Client: The target is a carboxymuconolactone decarboxylase-like domain-containing protein from Poribacteria bacterium: MTLPKQIEDKIFEIRCMILQRGALDEKTKVLLAIATSVSCYCAHCHGEFKHMARMMGLTPEQIEEAEAIGLRMRERCQNDFWLYRMNDQGGVV

The starting antibody Fv, numbered sequentially along each chain, is: VH: EVKLVESGGGLVKPGGSLKLSCAASGFTDDYPYMSWVRQTADKRLEWVASINSDGTTRYSGSVKGRFTISRDIARNILYLQMSSLRSEDTAMYYCARILDFFLPFDHWGQGTLVTVSS VL: DVVVTQTPLSLPVSLGDQASISCRSSEVDLENYGVDFLEWYLQKPGQSPKLLIYKASNRFPGVPDRFSGSGSGTDFTLKISRVEAEDLGVYYCFDQNYKSQKFGGGTKLEIK

Consultant: All structures and binding effects here are computed predictions; none are measured.

Client: Does VH Y31R + VH F102L + VL D29I make this binder stickier to the target?

Consultant: No, it is predicted to be less sticky, so the starting design remains the parent sequence. Originally, VH Y31 rests against the target's R21, VH F102 against its M52, M55 and M56, and VL D29 forms a salt bridge with its R54. The mutant cannot be placed reliably, and no single substitution can be blamed.

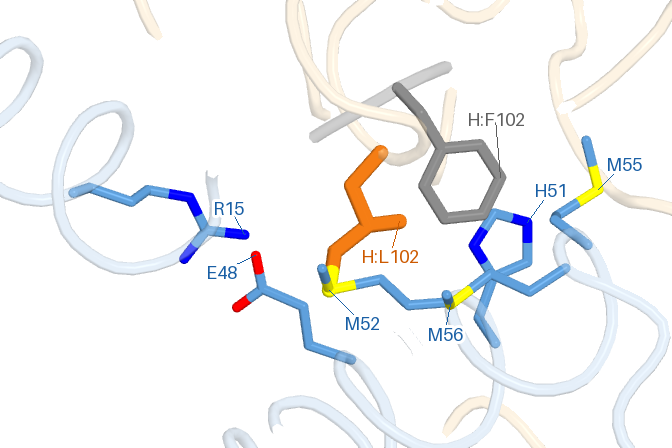
VH F102L near target M52, M55 and M56, with the old side chain gray, the new one orange and target residues blue. The close-ups each come from a single predicted structure, whose polar contacts are dashed; the text counts only contacts that most of the models share.

Client: What's the effect of VH Y31R alone on binding?

Consultant: Neutral, as predicted, so it is not kept. This CDR-H1 arginine still lies against the target's R21, though it brings two positive charges together. The previous loss therefore probably involves the other substitutions.

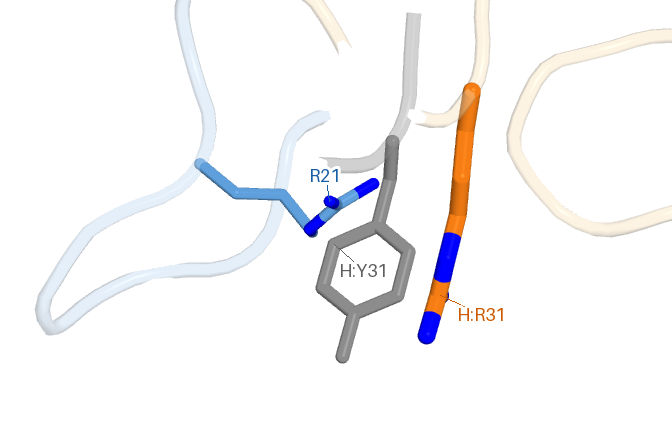
VH Y31R beside target R21.

Client: If the parent sequence acquires VH D100R, which direction would binding move?

Consultant: Upward in the predictions, and this becomes the parent sequence. The CDR-H3 aspartate only grazes the target's C16, Q20 and M52. Arginine lies along its L19 and Q20 and forms a salt bridge with E26, while VL Q96 gains a hydrogen bond to the target's H51. A long, positive side chain plausibly suits this acidic neighbour better than a short, negative one.

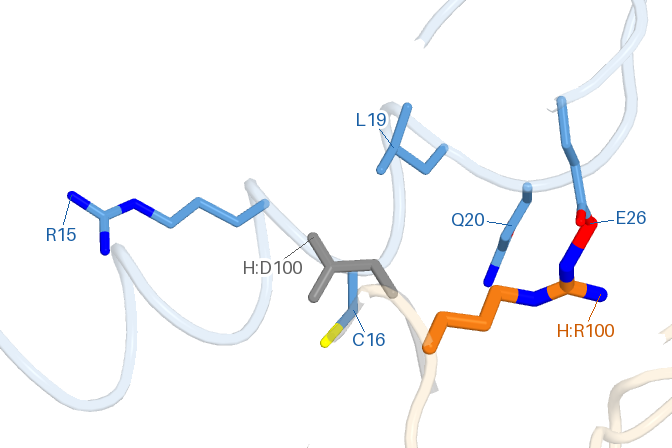
VH D100R with target L19, Q20 and E26.

Client: State whether VH F101Y is favourable or unfavourable for binding.

Consultant: Neither; it looks neutral in the model, and the parent sequence stands. Both rings sit against the target's R15, L19, F49 and M52. Tyrosine adds a hydrogen bond to its E48, which may only repay the cost of taking a hydroxyl out of water.

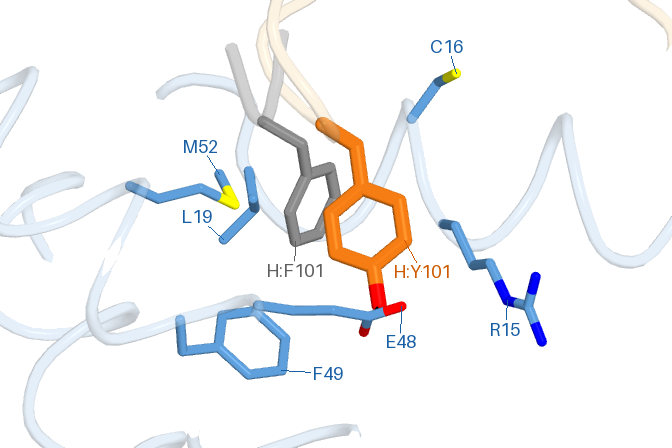
VH F101Y among target R15, L19, E48, F49 and M52.

Client: Tell me if VH N52Q compromises binding.

Consultant: No, predicted binding is intact but about level, so it is not adopted. In CDR-H2, either amide hydrogen-bonds to the backbone of the target's M55. The longer glutamine also reaches its M56, without evident benefit.

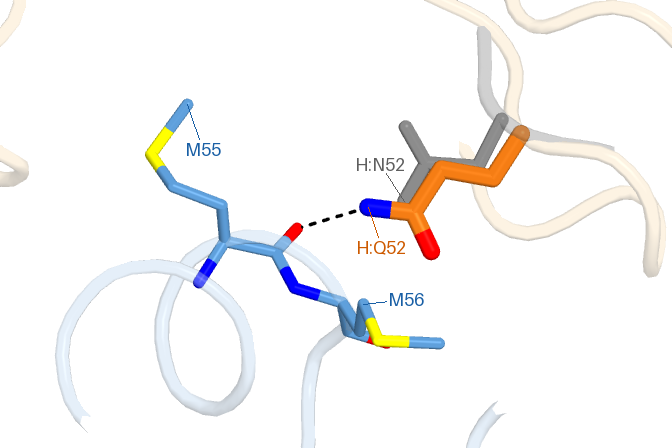
VH N52Q beside target M55 and M56.

Client: Does VH F101E make the binder stickier?

Consultant: No, less sticky by prediction, and it is dropped. Glutamate forms a salt bridge with the target's R15 and touches F12, C16 and L19, but gives up the ring's contacts with F49 and M52. VL K55 also loses its hydrogen bond to the target's H44. A charge pair seems poor compensation for an aromatic ring in these largely hydrophobic surroundings.

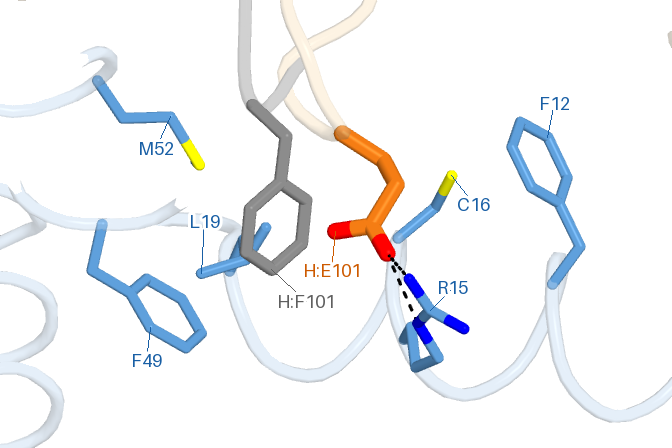
VH F101E with target F12, R15, L19, F49 and M52.

Client: What does VL R59P do to binding?

Consultant: Neutral, computationally, so we keep the parent sequence. This CDR-L2 arginine hydrogen-bonds through its backbone to the target's K5, but also sits close to that like charge. Proline has no lasting target contact, so losing the bond and the repulsion may cancel out.

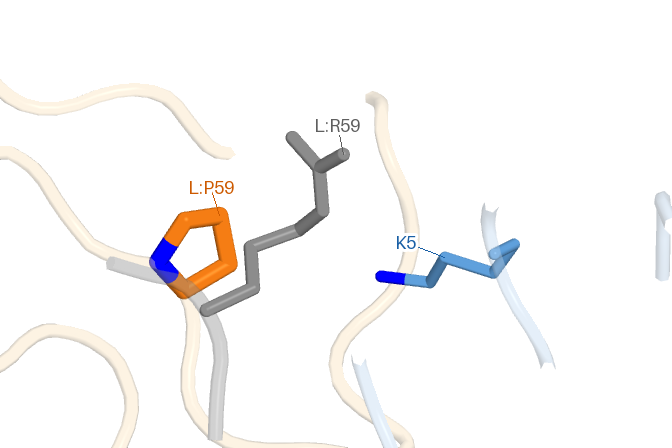
VL R59P near target K5.

Client: Suppose the parent sequence acquires VH F102Y. Which way would binding move?

Consultant: Probably nowhere; the prediction stays flat and it is set aside. In the current parent sequence, this CDR-H3 phenylalanine merely brushes the target's M52. Tyrosine leans on its E48 instead, an exchange that appears to matter little.

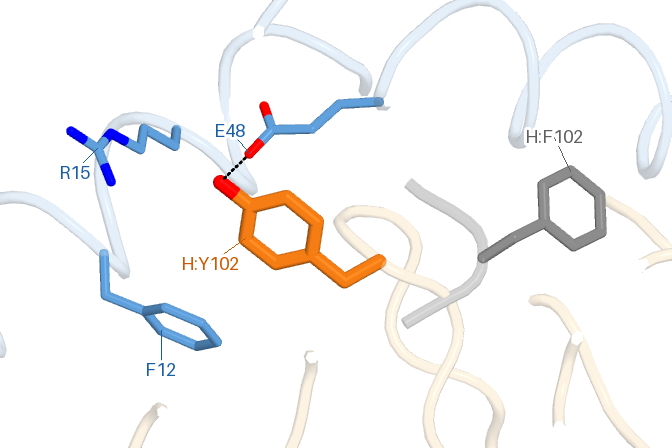
VH F102Y with target F12, R15 and E48, the old binder laid onto the new pose.

Client: Is VL Y33N favourable or unfavourable?

Consultant: Favourable, the model says, and it joins VH D100R in the parent sequence. The CDR-L1 tyrosine rests on the target's H46 and G47. Asparagine keeps the G47 contact and hydrogen-bonds to both H46 and the backbone of A43. A compact amide seems to match these polar groups better than a bulky ring, even though VL Q96 loses its bond to the target's H51.

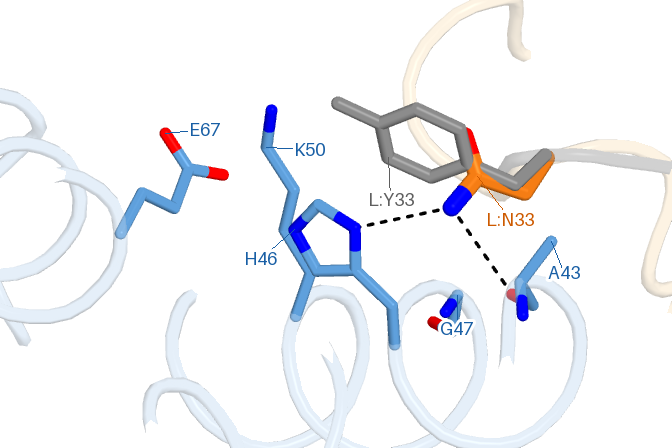
VL Y33N with target A43, H46 and G47.

Client: Tell me if VL Q96N compromises binding.

Consultant: Yes, predicted binding is compromised, so glutamine stays. In CDR-L3 it now only skims the target's H51 and M55, whereas asparagine bonds to H51 through its own backbone. That does not explain the decline, but losses elsewhere might: VH Y33 stops resting on the target's E26, VH R100 loses a hydrogen bond to its L19 backbone, and VH F101 leaves its E48.

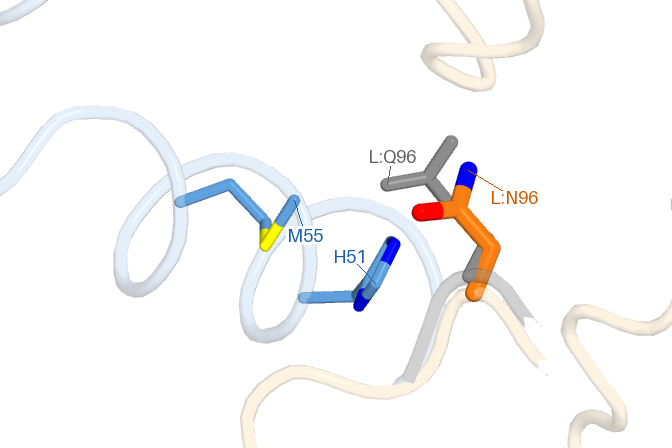
VL Q96N beside target H51 and M55.

Client: Does VH N52Q + VH F101Y + VH P104V make it stickier?

Consultant: Yes, it is predicted to be stickier, and all three enter the parent sequence. VH Q52 turns a glancing contact into a hydrogen bond to the target's M55 backbone and contact with M56. VH Y101 keeps the target's R15, L19 and F49, regains M52 and hydrogen-bonds to E48. VL Q96 recovers its bond to the target's H51. Neither residue at VH 104 steadily touches the target, though valine might alter the loop's shape. The first two substitutions are neutral singly in an earlier parent sequence and the third is untested alone, so the credit belongs to the set.

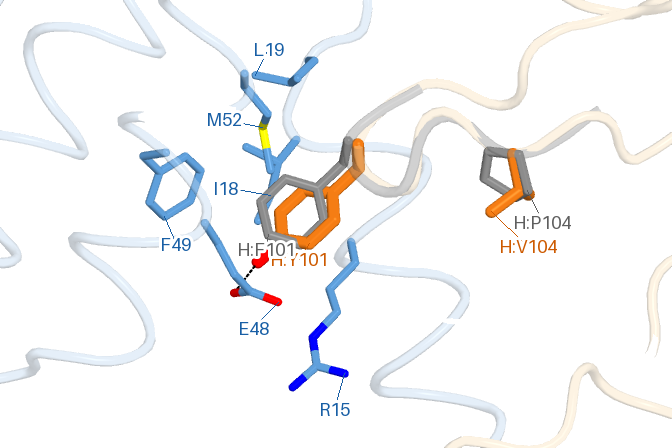
VH F101Y and VH P104V with target R15, L19, E48, F49 and M52.

Client: What's the effect of VH R100L + VH Y101E + VL Y54W?

Consultant: Negative, by a large predicted margin, and none is kept. VH L100 touches the target's L19, E26 and M56, but lacks arginine's salt bridge to E26 and bond to the L19 backbone. VH E101 pairs with the target's R15 while abandoning F49, M52 and E48. In the framework, VL Y54 rests on the target's F12, whereas tryptophan scarcely reaches R15 and E48. The VH losses echo earlier mutants, but the shares cannot be separated.

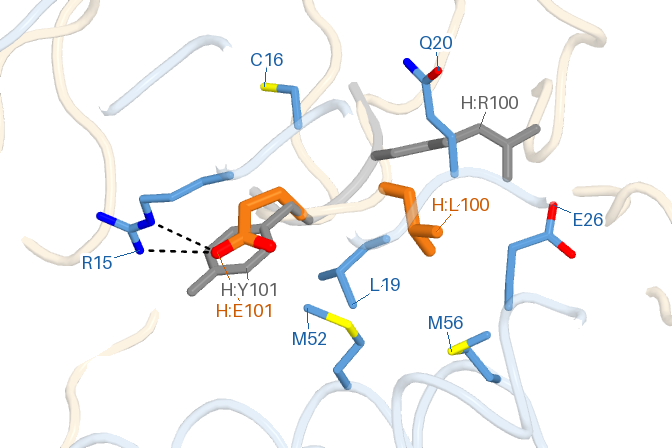
VH R100L and VH Y101E with target R15, L19, E26, M52 and M56.

Client: If the parent sequence acquires VH S53R, where would binding go?

Consultant: Probably nowhere; it stays flat in the model, so serine remains. Its hydrogen bond from CDR-H2 to the target's E26 becomes a salt bridge, but arginine also presses against the target's positive R21, and VH Y33 loses its own bond to E26. Gains and losses apparently balance.

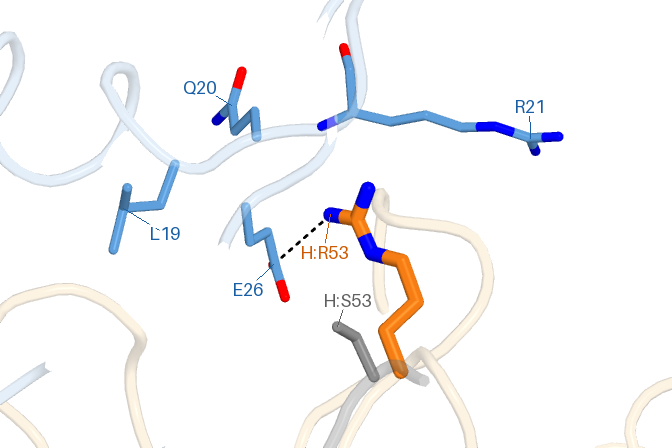
VH S53R with target R21 and E26.

Client: State whether VL Y98F is favourable or unfavourable.

Consultant: Neither; the prediction is neutral and tyrosine stays. Both CDR-L3 rings lie against the target's R54 and M55, suggesting that the hydroxyl contributes little.

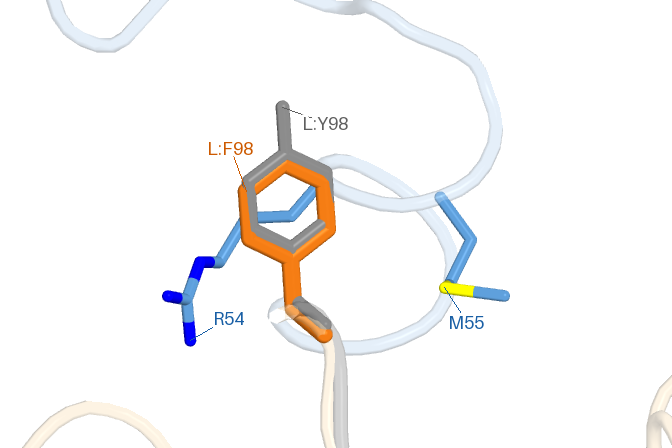
VL Y98F beside target R54 and M55.

Client: Does VH Y101Q compromise binding?

Consultant: Yes, predicted binding suffers, and it is discarded. Glutamine still touches the target's R15 and L19 and bonds to the C16 backbone, but loses F49, M52 and the hydrogen bond to E48. Since uncharged glutamine falls short as glutamate does, the missing ring is the likelier problem than charge alone.

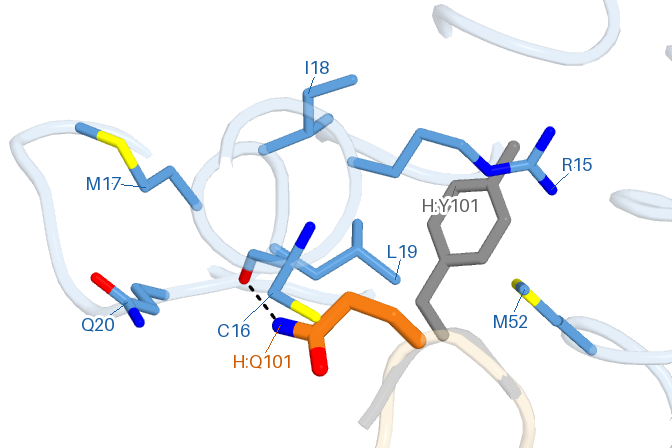
VH Y101Q with target R15, C16, L19 and M52.

Client: Does VH L99D + VL D29N + VL F37L make it stickier?

Consultant: No, it is predicted to be far less sticky and is not kept. In the parent sequence, VH L99 nestles against the target's F12 and C16, VL D29 pairs with its R54, and VL F37 covers its E48 and H51. The mutant has no trustworthy modelled arrangement. Adding charge at a hydrophobic contact, removing a salt bridge and losing a ring could each contribute.

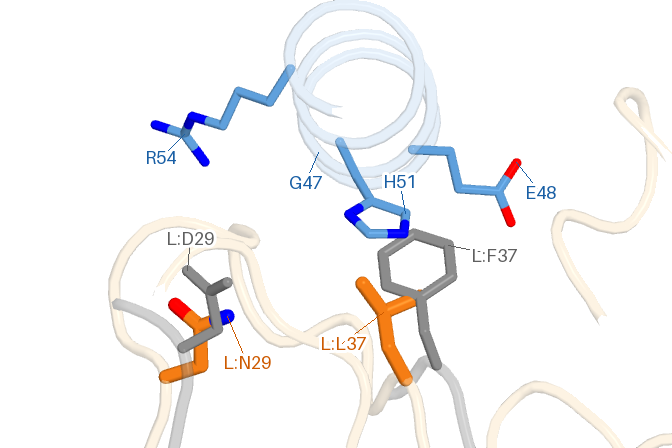
VL D29N and VL F37L with target E48, H51 and R54.

Client: Which design comes out best?

Consultant: The one carrying VH N52Q + VH D100R + VH F101Y + VH P104V + VL Y33N. Its predicted binding is far better than the starting design's, with moderate confidence in the interface. Its sequence is: VH: EVKLVESGGGLVKPGGSLKLSCAASGFTDDYPYMSWVRQTADKRLEWVASIQSDGTTRYSGSVKGRFTISRDIARNILYLQMSSLRSEDTAMYYCARILRYFLVFDHWGQGTLVTVSS VL: DVVVTQTPLSLPVSLGDQASISCRSSEVDLENNGVDFLEWYLQKPGQSPKLLIYKASNRFPGVPDRFSGSGSGTDFTLKISRVEAEDLGVYYCFDQNYKSQKFGGGTKLEIK

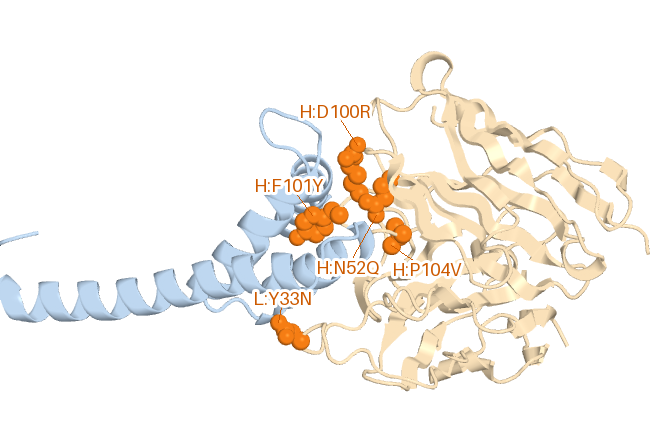
The final complex, with the target pale blue, the binder pale orange and side chains that differ from the start as orange spheres.

Client: What does this target want from a binder?

Consultant: The predictions favour an aromatic ring at VH 101, against the target's R15, L19, F49 and M52, and a long positive side chain at VH 100, reaching its E26. At VL 33 they favour a small amide bonding to the target's A43 and H46. Glutamine is preferred to asparagine at VL 96, and VH Q52 and V104 help only demonstrably as a set with VH Y101.

Around these, the model places hydrophobic VH L99, F102 and L103 on the target's F12, C16, M52 and M55, with rings at VL 37 and 98 against its H51 and R54. Charges are complementary: VL D29 and E31 meet the target's R54 and K50, VH D54 its K27, and VL K55 its E48. Most of these supporting contacts are not tested singly.

The predictions argue against glutamate or glutamine at VH 101, and against combinations that strip salt bridges and hydrophobic contacts together. Arginines beside the target's R21 bring no predicted gain, and a new polar bond seems a poor trade when it costs the ring's packing.